Refining an antibody Fv against a thioredoxin family protein

The target is a thioredoxin family protein from Campylobacterota, or possibly one domain of it. The starting Fv sits on a largely helical patch where a methionine lies among asparagines and basic side chains.

Target sequence: MLLLLFELEGFTIENSYNTAQYKALKSNKILLVFLTKKGCSACNKALMKMINSKRLTSLIEKNAVFVLVYRNQEESFPIEMLYTTQYPTLFFLDREELFTCKALRGNINITKTMDCLHP

Starting Fv: VH: QVQLLESGGGLVQPGGSLRLSCAASGFTISSYSVSWVRQAPGKGLEWVSGIVSVIDTAYYADSVKGRFTISRDNSKNTLYLQMNSLRAEDTAVYYCARAPGPTDLLGSLAYWGQGTLVTVSS VL: QSVLTQPPSASGTPGQRVTISCSGSSSKMADVDVSWYQQLPGTAPKLLIYKDDERPSGVPDRFSGSKSGTSASLAISGLQSEDEADYYCSAIDLDRPTAVFGGGTKLTVL

Structure prediction before any mutation:
């Protein structure tokens, strides 16, 4: 039996900073870094809100590479550049890892996130 | 063929515990978002808990937070709902359900089991 | 009170078109996908519509979904006696943020 795959081209959630950065570089897209930690209820709520928002996920697919980065994971990322004391924090980088917008922290505002996803 | 089979329902006293199981066949349980949905006798549907597969994260309705724990055993291809501190209002048929595709989240439930009845009564 | 509001009942005669509404308590309904379920007496729910207007394989095209503003609608054309069932809408409530169901609509085929 052939499984019919309906093309739902939502965004992909990367789980490796280096892979996401490489993809952003190759595709000339914004690198959108969601910095989280284990056991963070506020982080989980913000993430769920972001991934279920149709307008935001459409804009992410079009203009960004989205990566989920856990604090204190073994995966390396530029901790000195992406510094924060609040979780979650959402960073916006261009393909050359330069900030393109002020980072968003805590209760992530969807409208402000979308405003920052214009090339 | 995708199938979901719930088990573990029964009669339990208030304050008691019960673990529901949902055996999955025709797909890998870890590859899809999955949910528990309940329906009290004569009432509507209530979403209880789910796991979003792409981020491997569990979510709970406010009515069950702190009392219920959703989990998976990938080696048995089975979803569980551990229910503690049960109350009369937890009396319902509990359904296990799966998202349509592997990138879908908790907003659509394409495959459902037959349900298992939990009765909380003294 | 349910976050998604549905009329408690609807009715029609065979061959007619019936609509069932689902309205959200906030303007965020436009920003989430709406799903619709049919529940025949004594059975598990069945997905009829997802992503506002898409039908899974095996659902007849006389079932259709639409969404405008803060309201979504399920339309059933060519009503048949076997369409007598409970109908539920569902969406993610971005404020919780979890899945929620409407209160349900009992459709009677006269």
């Amino acid at each position: 039996m052939l499984l019919l795959l309906f093309e739902l081209e939502g965004f992909t959630i990367e789980n490796s900073y280096n892979t996401a950065q490489y993809k952003a570089l190759k595709s000339n897209k914004i690198l959108l870094v969601f910095l989280t930690k284990k056991g963070c209820s506020a982080c989980n709520k913000a993430l769920m809100k972001m991934i279920n928002s149709k307008r935001l996920t459409s804009l992410i697919e079009k203009n960004a590479v989205f990566v989920l980065v856990y604090r204190n994971q073994e995966e390396s990322f530029p901790i000195e550049m992406l510094y924060t004391t609040q979780y979650p924090t959402l960073f916006f980088l261009d393909r050359e890892e330069l900030f393109t917008c002020k980072a968003l922290r805590g209760n992530i505002n969807i409208t402000k996130t979308m405003d920052c996803l214009h090339p | 063929q995708v199938q979901l089979l719930e088990s573990g329902g029964g009669l339990v006293q208030p304050g008691g515990s019960l673990r529901l199981s949902c055996a999955a066949s025709g797909f890998t349980i870890s590859s899809y978002s999955v949910s528990w949905v309940r329906q009290a006798p004569g009432k509507g549907l209530e979403w209880v808990s789910g796991i979003v597969s792409v981020i491997d994260t569990a979510y709970y309705a406010d009515s069950v937070k702190g009392r219920f724990t959703i989990s998976r055993d990938n080696s048995k291809n089975t979803l569980y709902l551990q229910m503690n501190s049960l109350r009369a209002e937890d009396t319902a048929v509990y359904y296990c359900a799966r998202a349509p595709g592997p990138t879908d989240l908790l907003g659509s439930l394409a495959y459902w089991g037959q349900g298992t009845l939990v009765t909380v009564s003294s | 009170q349910s976050v998604l509001t549905q009329p408690p009942s609807a009715s029609g005669t065979p061959g007619q078109r019936v609509t069932i509404s689902c309205s959200g308590s906030s303007s965020k309904m436009a920003d989430v996908d709406v799903s619709w379920y049919q529940q025949l007496p004594g059975t598990a729910p069945k997905l009829l519509i997802y992503k506002d207007d898409e039908r899974p394989s095996g659902v007849p095209d006389r079932f259709s979904g639409s969404k405008s503003g803060t309201s979504a609608s399920l339309a059933i054309s060519g009503l048949q006696s076997e369409d007598e069932a409970d109908y539920y809408c569902s969406a993610i409530d971005l404020d919780r943020p979890t899945a929620v169901f409407g209160g349900g609509t009992k459709l009677t085929v006269l």

All structures and binding effects here are computed, not measured. Numbering is sequential along each chain; binder residues are marked VH or VL, and unmarked residues belong to the target.

1. VH T57V with VL P97N is flagged for a large predicted loss of affinity. The proline rests against target K45 and M48, whereas asparagine keeps only M48, and the valine hardly reaches the threonine's partner, N44. The Fv shifts, and VH Y59 loses its hydrogen bond to the N44 backbone. Neither replacement is kept.

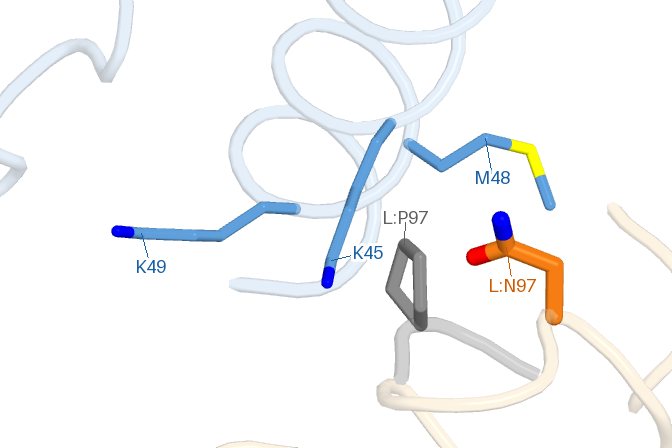
VL P97N beside target K45, M48 and K49, with the old side chain gray, the new one orange and target residues blue. Dashes in these pictures mark polar contacts in a single prediction; some don't hold up in repeat predictions, and the text doesn't count them.

2. VH L105A with VL Y50F appears neutral in the model. Alanine trades the leucine's contact with N52 for M48 and keeps I51, while the framework position gives up a glancing touch on F6. As the Fv resettles, VH I55 reaches N44 and M48, perhaps offsetting contacts lost nearby. The parent sequence stands.

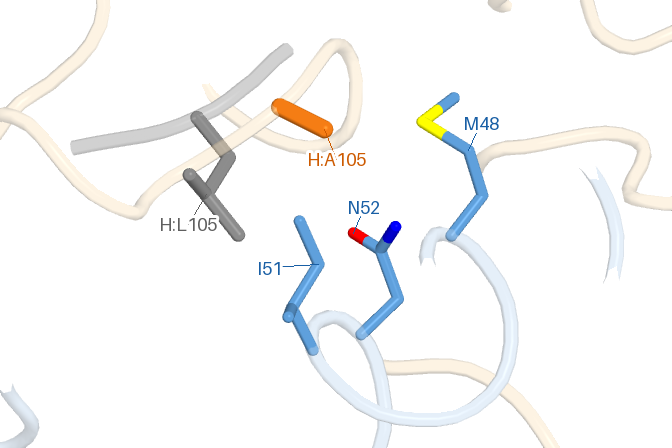
VH L105A with target M48, I51 and N52.

3. According to the prediction, VH Y59F with VL P97H makes the binder far worse at holding the target. Phenylalanine lacks the hydroxyl for bonding to the N44 backbone, and histidine is bulkier than the proline lying against K45 and M48. This candidate cannot be placed reliably, so either explanation is conjecture, and it is dropped.

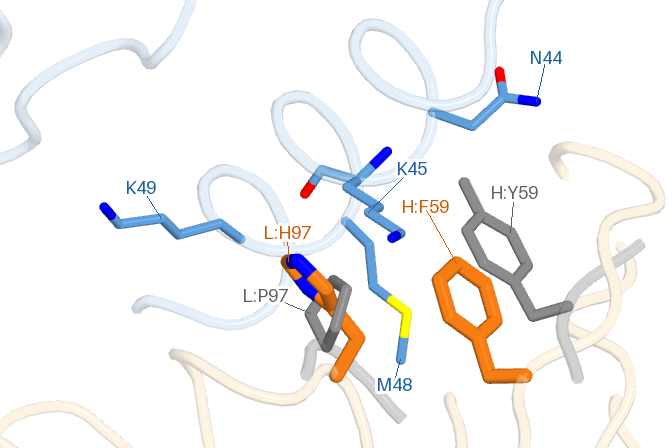
VL P97H and VH Y59F with target N44, K45, M48 and K49.

4. Once VL D33S is made, the binder is expected to grip more tightly than the parent sequence. Serine gives up a salt bridge to K54 and only brushes that lysine and N52. The Fv moves, however: VH T103 meets F11, and VH I55 exchanges L47 for N44 and M48, although VH Y59 loses its hydrogen bond. The smaller side chain may allow better overall seating, and it is carried forward.

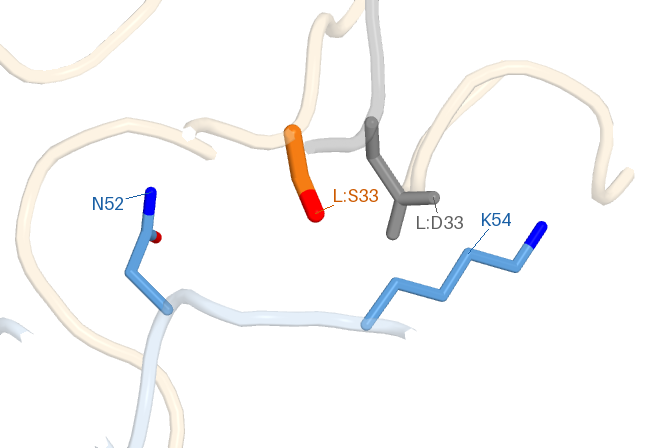
VL D33S with target N52 and K54.

5. If the binder takes on VH T57V and VL I92L, its predicted engagement improves. Leucine settles against N52, which isoleucine only grazes, while valine, like threonine in this pose, scarcely meets N44. VL L94 loses contact with M48. Leucine's different branching plausibly helps, but the two effects are not separated. Both replacements join the parent sequence.

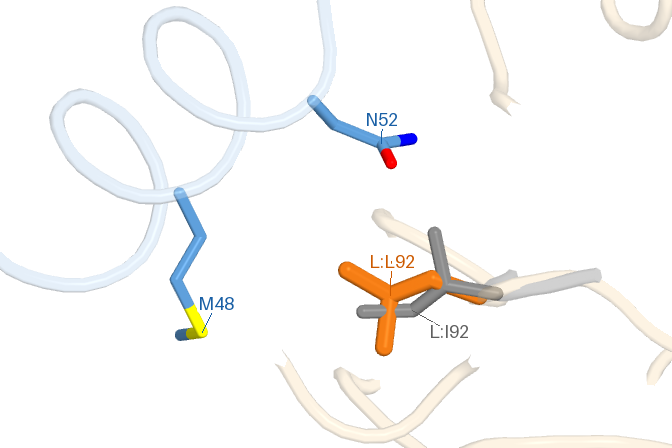
VL I92L with target M48 and N52.

6. With VL D53S, the modelled interaction is disfavoured. In the parent sequence this CDR-L2 aspartate forms a salt bridge with K54; serine offers only a neutral hydrogen bond. The negative charge itself therefore seems to matter here, and the aspartate stays.

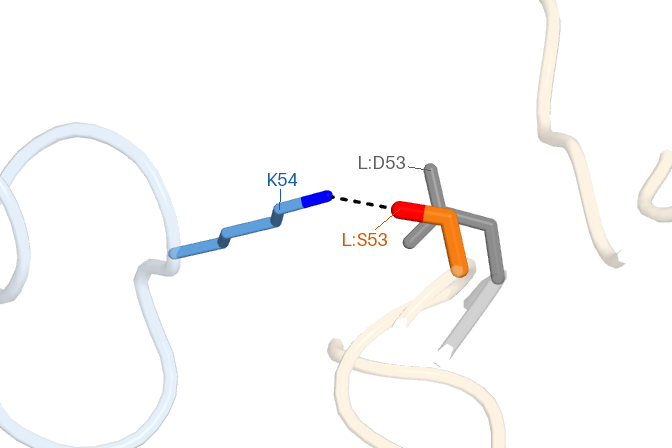
VL D53S with target K54.

7. VL R96A registers as making little difference to predicted affinity. Arginine and alanine both merely skim K45, suggesting that the long charged side chain does little at the interface. VL L94 regains M48, while VH V52 loses it and VL P97 loses K45. The replacement is not adopted.

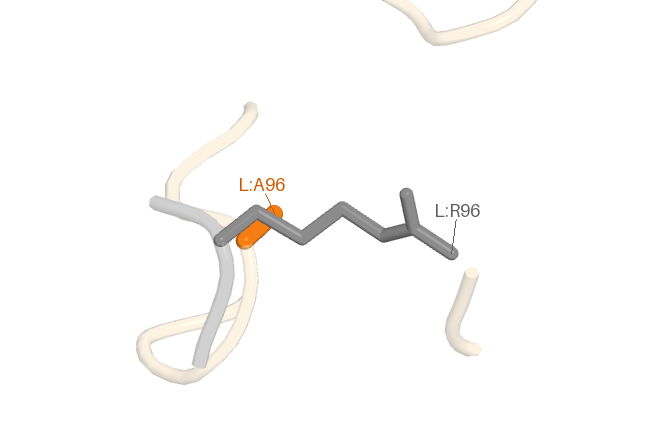
VL R96A, with no target residue near enough to draw.

8. VL E54D with VL L94N appears to boost computed binding. The shorter acid preserves the salt bridge to target K54. Asparagine lies against K49 as leucine does, but its amide adds a hydrogen bond to N52. VL D31 also gains a hydrogen bond to S53 and contact with I110. Better polar pairing is a reasonable explanation, though neither replacement is tested alone. Both are kept.

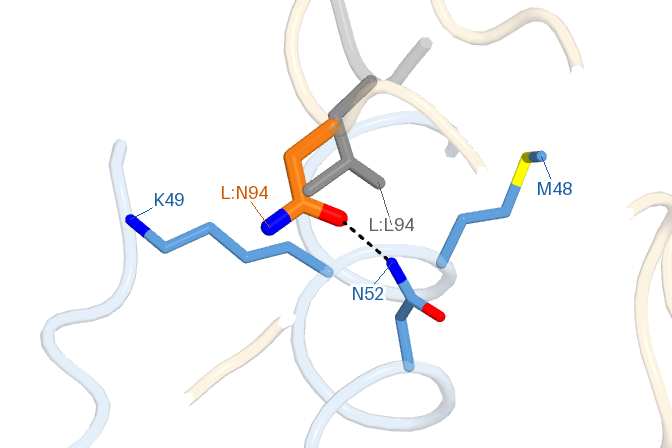
VL L94N with target M48, K49 and N52.

9. By the prediction, VH L105V leaves the binder about as good at holding the target. Valine retains the hydrophobic contacts with M48 and I51 but falls short of N52. Neighbouring VH L106 picks up M48, which may compensate. The parent sequence keeps leucine.

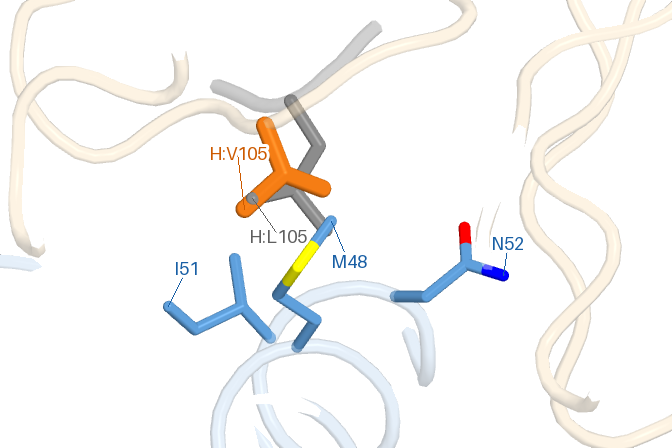
VH L105V with target M48, I51 and N52.

10. With VL D31E in place, the expected grip is about that of the parent sequence. Aspartate hydrogen-bonds to S53, touches I110 and pairs with R55; glutamate loses all of this and only grazes K49 and N52. The contacts do not explain why that costs so little. Aspartate remains.

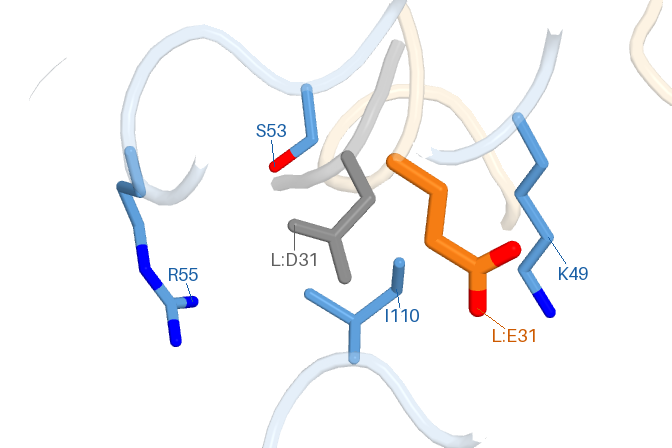
VL D31E with target K49, S53, R55 and I110.

11. If the binder takes on VH L105I and VL D31L, engagement is predicted to be severely impaired. Isoleucine keeps M48, I51 and N52, but the new VL leucine finds no stable partner. The Fv shifts, and VL S33 loses backbone hydrogen bonding to N52. Since glutamate also forfeits the aspartate's contacts without penalty, lost charge or polarity may be the trouble, though isoleucine could contribute. Both are discarded.

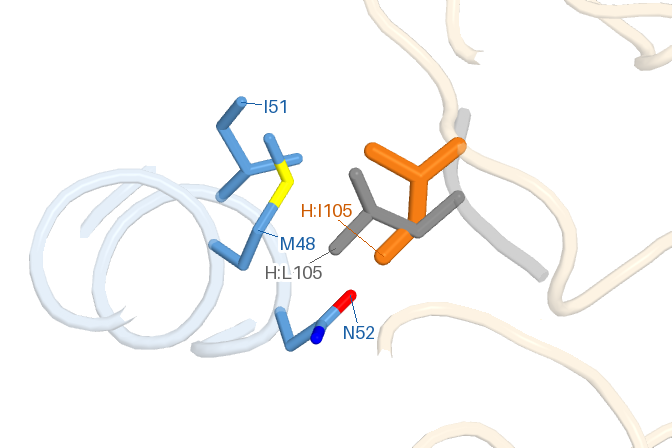
VH L105I with target M48, I51 and N52.

12. In the candidate carrying VH I55L and VL D54N, the computed interaction is weaker. Leucine adds L47 to the existing contacts with N44 and M48, but asparagine reduces the K54 salt bridge to a hydrogen bond, and VL D31 lets go of S53 and I110. The parallel with VL D53S suggests that lost charge outweighs extra packing. The parent sequence is unchanged.

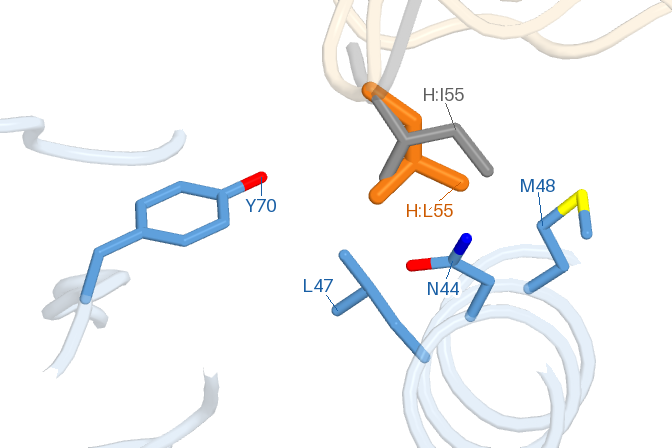
VH I55L with target N44, L47, M48 and Y70.

13. VL L92K with VL N94E is flagged for a steep fall in predicted affinity. In the parent sequence these positions cover M48, K49 and N52, and both hydrogen-bond to N52. Burying new charges there could be costly, but no dependable pose emerges to check this against. Neither is retained.

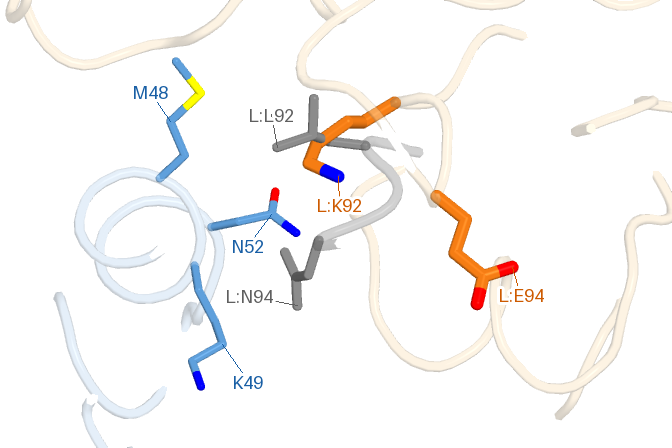
VL L92K and VL N94E with target M48, K49 and N52.

14. VH Y59A with VL D52I appears to compromise modelled binding badly. Alanine removes the aromatic ring lying against M48, while isoleucine, like the aspartate, has only marginal contact with K54. The Fv moves, and VH V52 also leaves M48. Uncovering the methionine is a plausible cause, although removing an acid near K54 may matter too. The candidate is set aside.

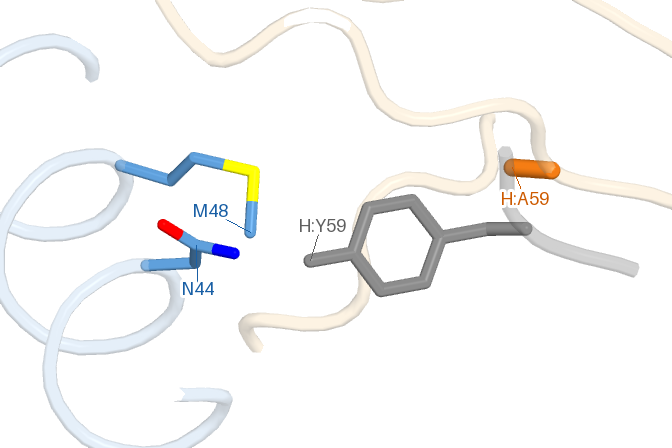
VH Y59A with target N44 and M48.

15. The prediction has VH I55L with VL D95P holding the target far less well. Leucine again adds L47, but proline, which lacks an amide hydrogen and constrains the loop, loses the aspartate's backbone hydrogen bond to K45. VL L92 leaves M48, and VL D31 parts from R55. A distorted CDR-L3 is possible, but the leucine appears in two weaker candidates and cannot be cleared. Neither replacement is kept.

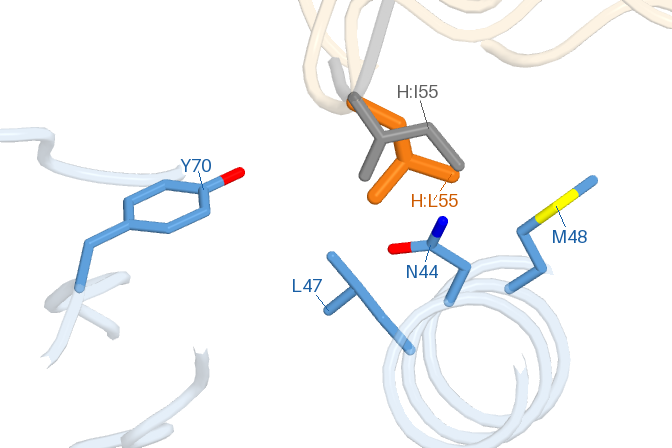
VH I55L alongside target N44, L47, M48 and Y70.

The best design is candidate 8, which carries VH T57V and VL D33S, E54D, I92L and L94N. It is predicted to bind far better than the starting Fv, with a confidently modelled interface.

Final Fv: VH: QVQLLESGGGLVQPGGSLRLSCAASGFTISSYSVSWVRQAPGKGLEWVSGIVSVIDVAYYADSVKGRFTISRDNSKNTLYLQMNSLRAEDTAVYYCARAPGPTDLLGSLAYWGQGTLVTVSS VL: QSVLTQPPSASGTPGQRVTISCSGSSSKMADVSVSWYQQLPGTAPKLLIYKDDDRPSGVPDRFSGSKSGTSASLAISGLQSEDEADYYCSALDNDRPTAVFGGGTKLTVL

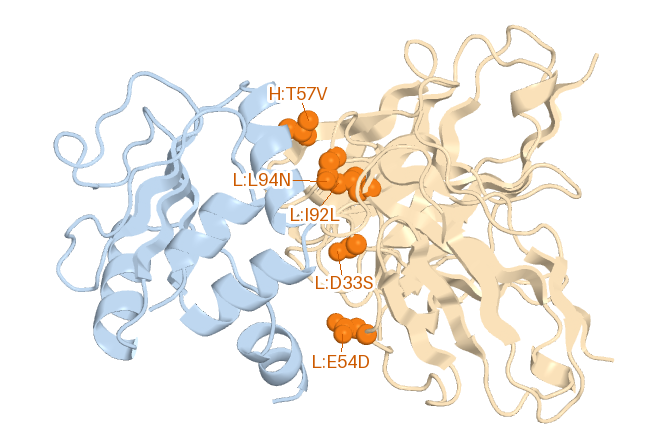
The final complex, with the target pale blue, the binder pale orange and side chains that differ from the start as orange spheres.

The predictions favour a binder that surrounds target M48 with nonpolar and aromatic side chains: VH V52, I55, Y59 and L105, and VL L92 and P97. Target N52 is best served by hydrogen bonds, from a small serine at VL 33, an amide at VL 94 and the backbone of VL 92. Target K54 calls for acids at VL 53 and 54, though not at VL 33. At the edges, VH T103 meets the F11 to I13 loop, and either acid serves at VL 31. Smaller side chains are tolerated at VH 105 and VL 96.

The predictions argue against neutralising the acids at VL 53 and 54. On the evidence of paired replacements, they also discourage removing the VH Y59 ring, making VL 31 hydrophobic, charging VL 92 and 94, putting proline at VL 95, or exchanging VL P97 for a polar residue.